A cysteine in a surface loop marks this site on the FAD-binding FR-type domain of Burkholderia cepacia phthalate dioxygenase reductase. The binder is an antibody Fv, numbered sequentially along each chain. All structures and outcomes here are computed predictions, not assay measurements.

Target: DGFLRLKIASKEKIARDIWSFELTDPQGAPLPPFEAGANLTVAVPNGSRRTYSLCNDSQERNRYVIAVKRDSNGRGGSISFIDDTSEGDAVEVSLPRNEFPLD

Starting design: VH: QVQLVQSGAEVKKPGASVKVSCKASGYTFNIYFINWVRQATGQGLEWMGWMLPVLGSAGYAQKFQGRVTMTRNTSISTAYMELSSLRSEDTAVYYCARTTINPGRNYDSGDNVWGQGTTVTVSS VL: QSVLTQPPSVSAAPGQKVTISCSGSSSNIGSRNVYWYQQLPGTAPKLLIYSNSNRPSGIPDRFSGSKSGTSATLGITGLQTGDEADYYCGTYLFTDDLYLVFGGGTKLTVL

Initially, heavy Ile31, Val54 and Pro103 meet that cysteine, target Cys55. Heavy Phe33, Trp50, Leu52 and Leu55 cover a hydrophobic patch of target Ile14, Ala15, Ile18 and Ala67, while light Asp97 pairs with target Arg16.

## Variant 1

Does heavy Pro53→Val + heavy Val54→Ile + light Pro56→Ala cost any predicted binding?

Result: Yes, predicted binding drops, and the starting design stays. Heavy Ile54 keeps target Cys55 and reaches Ser53; the other two positions make no steady contact. The pose shifts, and heavy Pro103 loses target Ser20 and Cys55. No single change can be blamed.

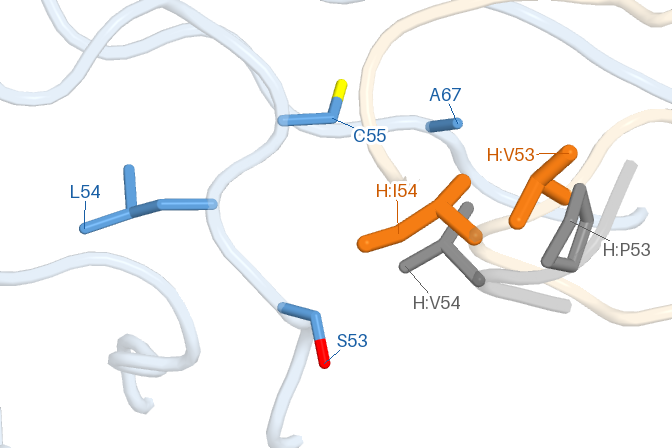
Heavy Pro53→Val + Val54→Ile near target Ser53 and Cys55, with old side chains gray, new ones orange and target residues blue. Dashes in these pictures mark polar contacts in a single prediction; the text goes by what most predictions agree on, which may be fewer bonds.

## Variant 2

Does heavy Trp50→Leu + Ser57→Glu + Pro103→Phe + Arg105→Asp improve modelled recognition?

Result: No, modelled recognition is far worse. No reliable pose emerges to explain it, though replacing heavy Trp50 and Pro103 may disrupt their fit against the hydrophobic patch.

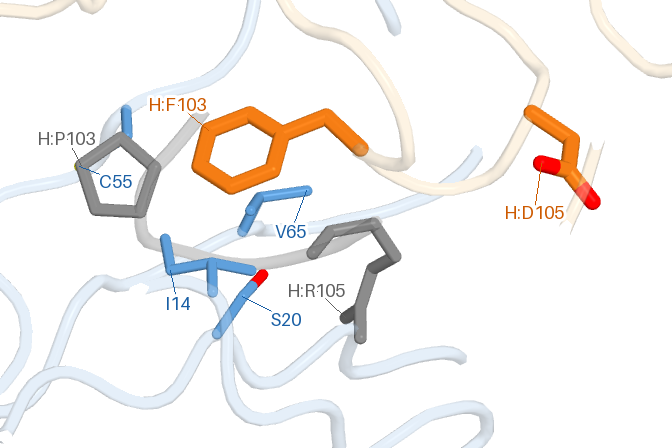
Heavy Pro103→Phe + Arg105→Asp near target Ile14 and Cys55, with the old binder overlaid on the new pose.

## Variant 3

Is heavy Ile31→Asn predicted to make the better binder?

Result: Yes, predicted far better, and it becomes the running best. This CDR-H1 residue still rests on target Cys55 and now hydrogen-bonds to the backbone of Asn56. An amide probably suits the loop's exposed backbone, outweighing contacts that heavy Val54 and Pro103 lose as the pose shifts.

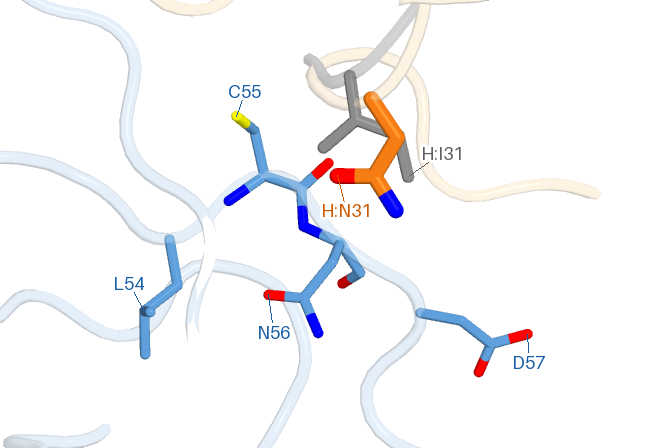
Heavy Ile31→Asn beside target Cys55 and Asn56.

## Variant 4

Can I order heavy Pro103→Lys without expecting to lose binding?

Result: Yes, predicted binding holds about steady, though the change is not kept. This CDR-H3 position trades target Ser10 and Val65 for a backbone hydrogen bond to Glu12. Its neighbours gain contacts while light Asp97 loses some with target Arg16, so the effects may cancel.

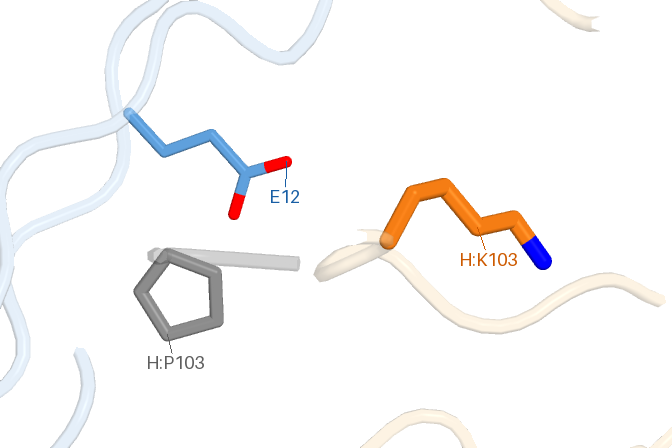
Heavy Pro103→Lys near target Glu12, with the old binder overlaid on the new pose.

## Variant 5

Is heavy Ile101→Leu + Asn102→His + Gly104→Arg predicted to bind more tightly than the running best?

Result: Yes, more tightly in the model, and all three changes carry forward. Heavy Leu101 adds target Ile14 to its Cys55 contact. Heavy His102 packs against and hydrogen-bonds to target Ser20, which asparagine only grazed. Heavy Arg104 brushes target Glu12 and Lys13, and heavy Arg105 gains a salt bridge to target Glu22. Credit belongs to the group.

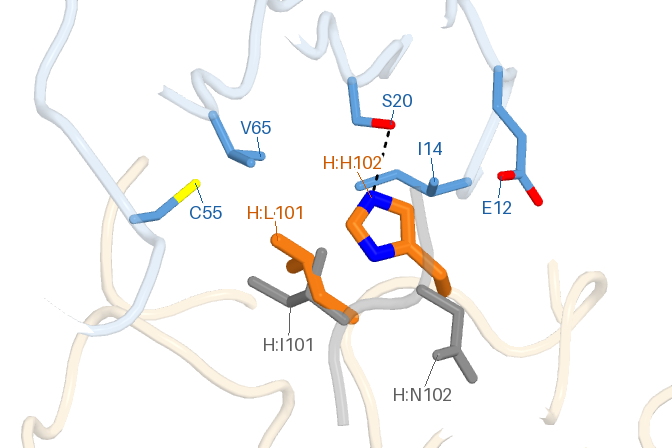
Heavy Ile101→Leu + Asn102→His near target Ile14, Ser20 and Cys55.

## Variant 6

Does heavy Leu52→Phe + heavy Leu101→Val + heavy Arg104→Glu + light Asp97→Trp give better predicted affinity?

Result: No, predicted affinity is far poorer. Without a dependable pose, the cause is uncertain. The changes reshape two hydrophobic contacts, put an acid near target Glu12 and remove a partner of target Arg16.

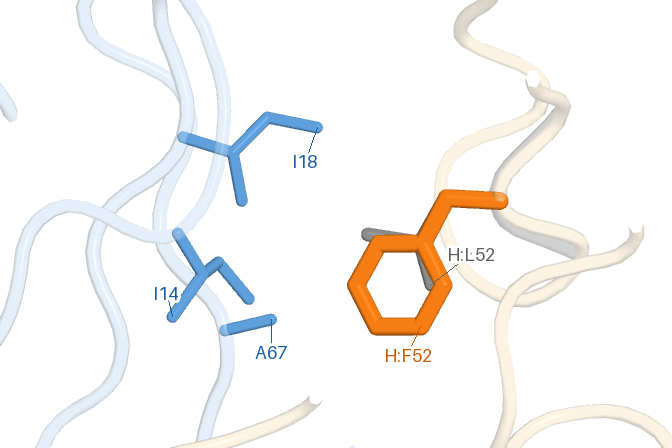
Heavy Leu52→Phe near target Ile14, Ile18 and Ala67.

## Variant 7

Does heavy Ser57→Asp + Thr99→Ser + Asn106→Pro cost any predicted binding?

Result: Yes, predicted binding falls. In CDR-H2, Asp57 turns glancing contact with target Ile18 and Lys69 into packing, with a salt bridge to the lysine. The other two positions have no steady partner. Heavy Leu55 loses target Ala67 and heavy Leu101 loses target Ile14, possibly outweighing the bridge.

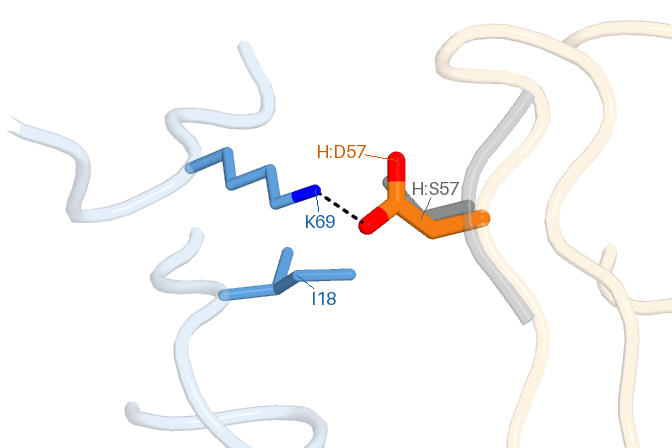
Heavy Ser57→Asp beside target Ile18 and Lys69.

## Variant 8

Does heavy Ser57→Asp alone improve modelled recognition?

Result: No, modelled recognition worsens. The bridge to target Lys69 forms again, but heavy Phe33 leaves target Ala15, and heavy Arg105 swaps target Glu22 for Glu87. A local gain apparently comes at a price elsewhere.

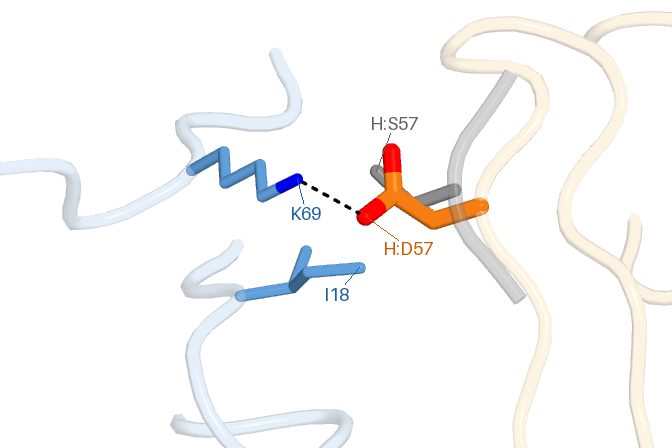
Heavy Ser57→Asp with target Ile18 and Lys69.

## Variant 9

Is heavy Arg104→Leu predicted to make the better binder?

Result: No, predicted worse. Leucine packs against target Glu12 and bonds to it through its own backbone, where arginine hardly touched. However, heavy Asn31 loses target Asn56, and heavy Leu101 loses target Ile14. Positive charge near the glutamate may help position the loop without close contact.

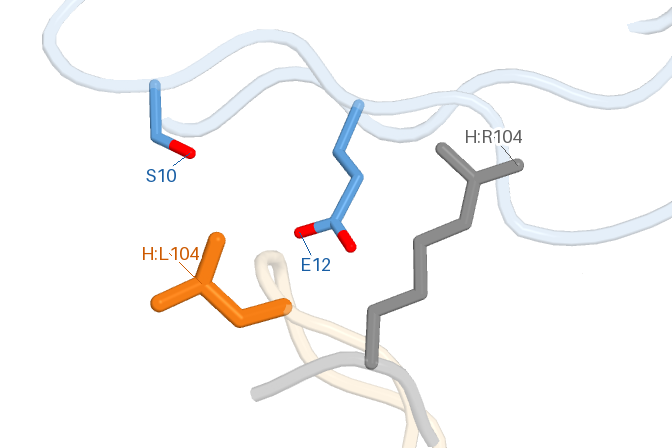
Heavy Arg104→Leu near target Ser10 and Glu12, with the old binder overlaid on the new pose.

## Variant 10

Can I order heavy Arg105→Asn without expecting to lose binding?

Result: No, predicted binding drops sharply. Despite lying near target Arg63, heavy Arg105 hydrogen-bonds to target Ser10 and forms salt bridges with Glu12 and Glu22. Asparagine manages only a hydrogen bond to target Glu12, and heavy His102 loses its bond to target Ser20. This acidic patch seems to need a long, positive side chain.

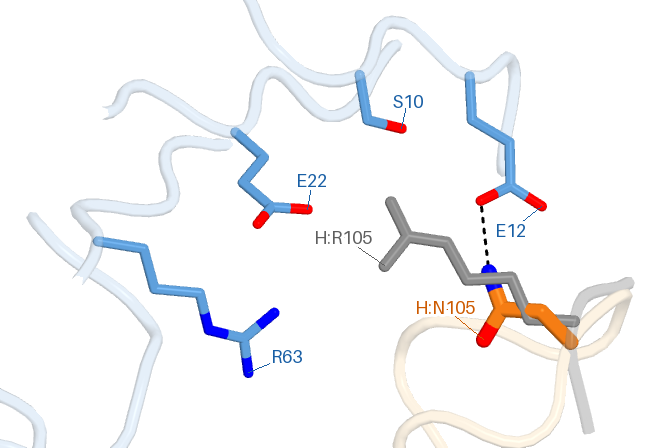
Heavy Arg105→Asn among target Ser10, Glu12, Glu22 and Arg63.

## Variant 11

Is light Asp97→Trp predicted to bind more tightly than the running best?

Result: No, far less tightly in the model. The CDR-L3 aspartate holds target Arg16 through packing, a salt bridge and a hydrogen bond to its backbone. Tryptophan makes no lasting contact, and heavy Asn31 also loses target Asn56. The charge pair probably helps orient the whole Fv.

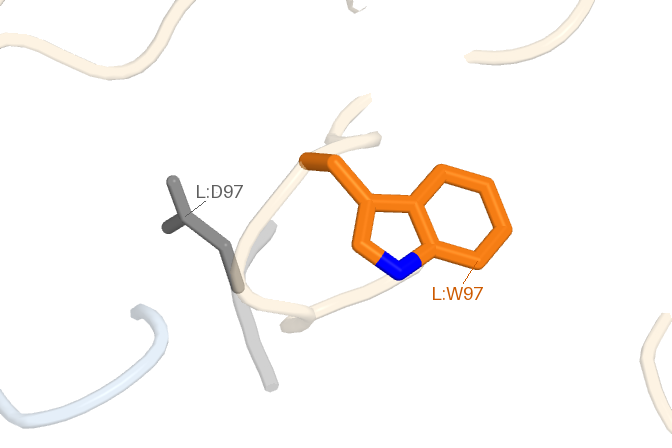
Light Asp97→Trp, with the old binder overlaid on the new pose and no target residue close enough to draw.

## Variant 12

Does heavy Ser57→Glu give better predicted affinity?

Result: No, predicted affinity is about equal, so serine stays. Like aspartate, glutamate rests against target Ile18 and bridges to Lys69. Heavy Leu101 loses target Ile14, perhaps offsetting that gain.

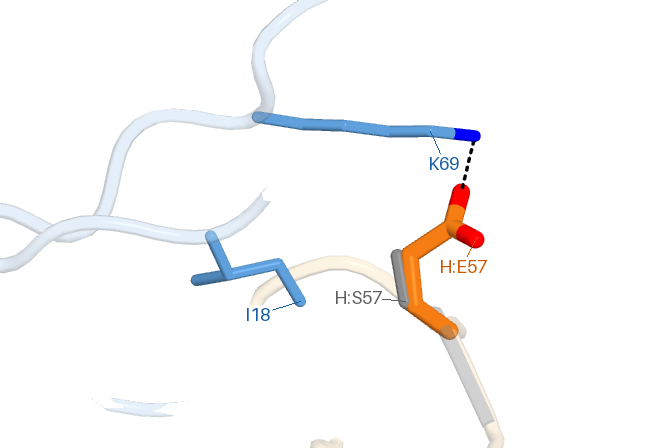
Heavy Ser57→Glu beside target Ile18 and Lys69.

## Variant 13

Does heavy Ser57→Asp + heavy Thr99→Ser + heavy Asn112→Gly + light Arg32→Glu cost any predicted binding?

Result: No, predicted binding improves slightly, and all four changes join the running best. Heavy Asp57 again meets target Ile18 and Lys69; the others have no steady target contact before or after. Since that aspartate alone fares worse, its companions presumably matter, but the contacts do not show how.

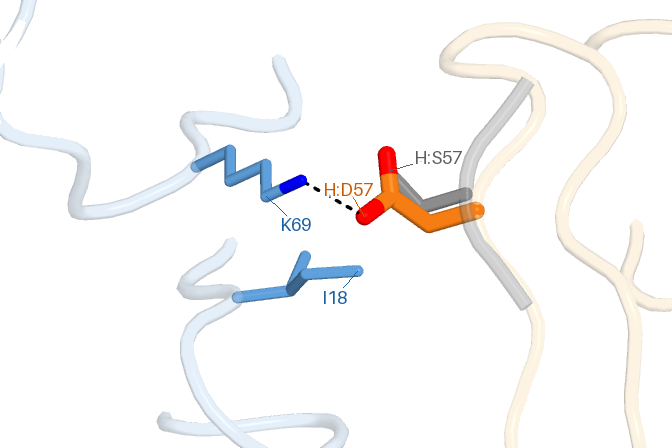
Heavy Ser57→Asp near target Ile18 and Lys69.

## Variant 14

Does light Tyr92→Phe improve modelled recognition?

Result: No, modelled recognition is essentially unaffected, and tyrosine stays. Neither ring engages the target steadily from this CDR-L3 position. Heavy Leu101 loses target Cys55 and light Asp96 loses its bridge to target Lys13, without evident cost.

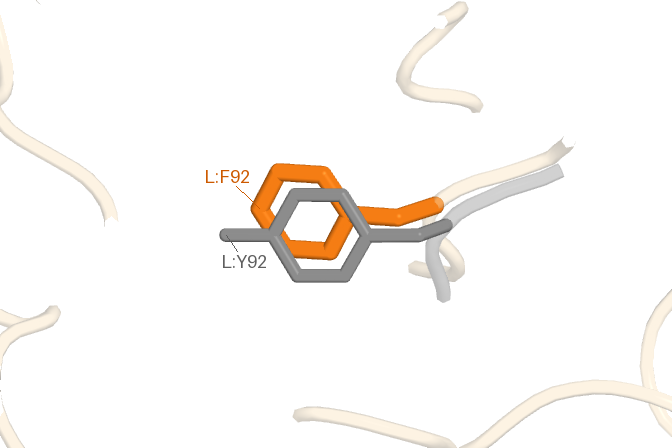
Light Tyr92→Phe, with no target residue close enough to draw.

## Variant 15

Is heavy Arg104→Asn predicted to make the better binder?

Result: No, predicted far worse. Arginine only skims target Glu12, whereas asparagine hydrogen-bonds to target Glu22. Heavy His102 now reaches target Cys55 and Asn56, while heavy Asn31 loses target Asn56 and heavy Phe33 loses target Ala15. As with leucine, removing the charge may let the interface rearrange unfavorably.

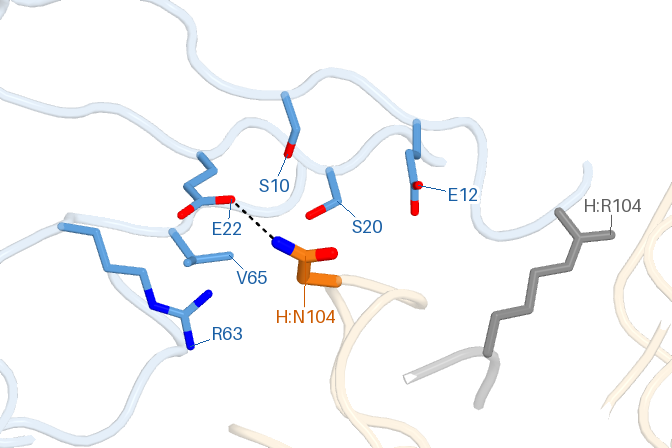
Heavy Arg104→Asn near target Glu12 and Glu22, with the old binder overlaid on the new pose.

## What the target favors

The overall best is variant 13, predicted to bind far better than the start. It carries heavy Ile31→Asn + Ser57→Asp + Thr99→Ser + Ile101→Leu + Asn102→His + Gly104→Arg + Asn112→Gly, together with light Arg32→Glu.

Final design: VH: QVQLVQSGAEVKKPGASVKVSCKASGYTFNNYFINWVRQATGQGLEWMGWMLPVLGDAGYAQKFQGRVTMTRNTSISTAYMELSSLRSEDTAVYYCARSTLHPRRNYDSGDGVWGQGTTVTVSS VL: QSVLTQPPSVSAAPGQKVTISCSGSSSNIGSENVYWYQQLPGTAPKLLIYSNSNRPSGIPDRFSGSKSGTSATLGITGLQTGDEADYYCGTYLFTDDLYLVFGGGTKLTVL

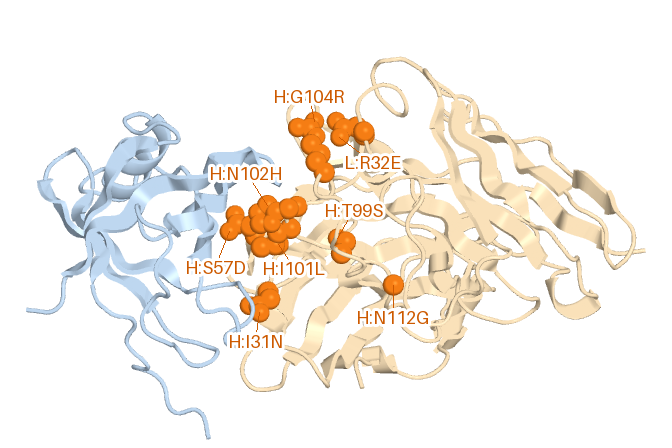
The final complex, with the target pale blue, the binder pale orange and changed side chains as orange spheres.

The predictions favor a hydrophobic centre with polar anchors. Aromatic and aliphatic side chains at heavy 33, 50, 52 and 55 and light 94 and 98 cover the target's Ile14 and Ile18 patch, while heavy Val54 and Leu101 meet target Cys55. Single changes support an amide at heavy 31 for the target's Asn56 backbone, arginine at heavy 105 for target Glu12 and Glu22, and an acid at light 97 for target Arg16. Heavy His102 fits target Ser20, though it is never tested alone.

The predictions disfavor replacing those anchors, or heavy Arg104 despite its scant contact. They also caution against trusting a new contact on sight: a salt bridge from heavy 57 to target Lys69 brings no predicted gain by itself.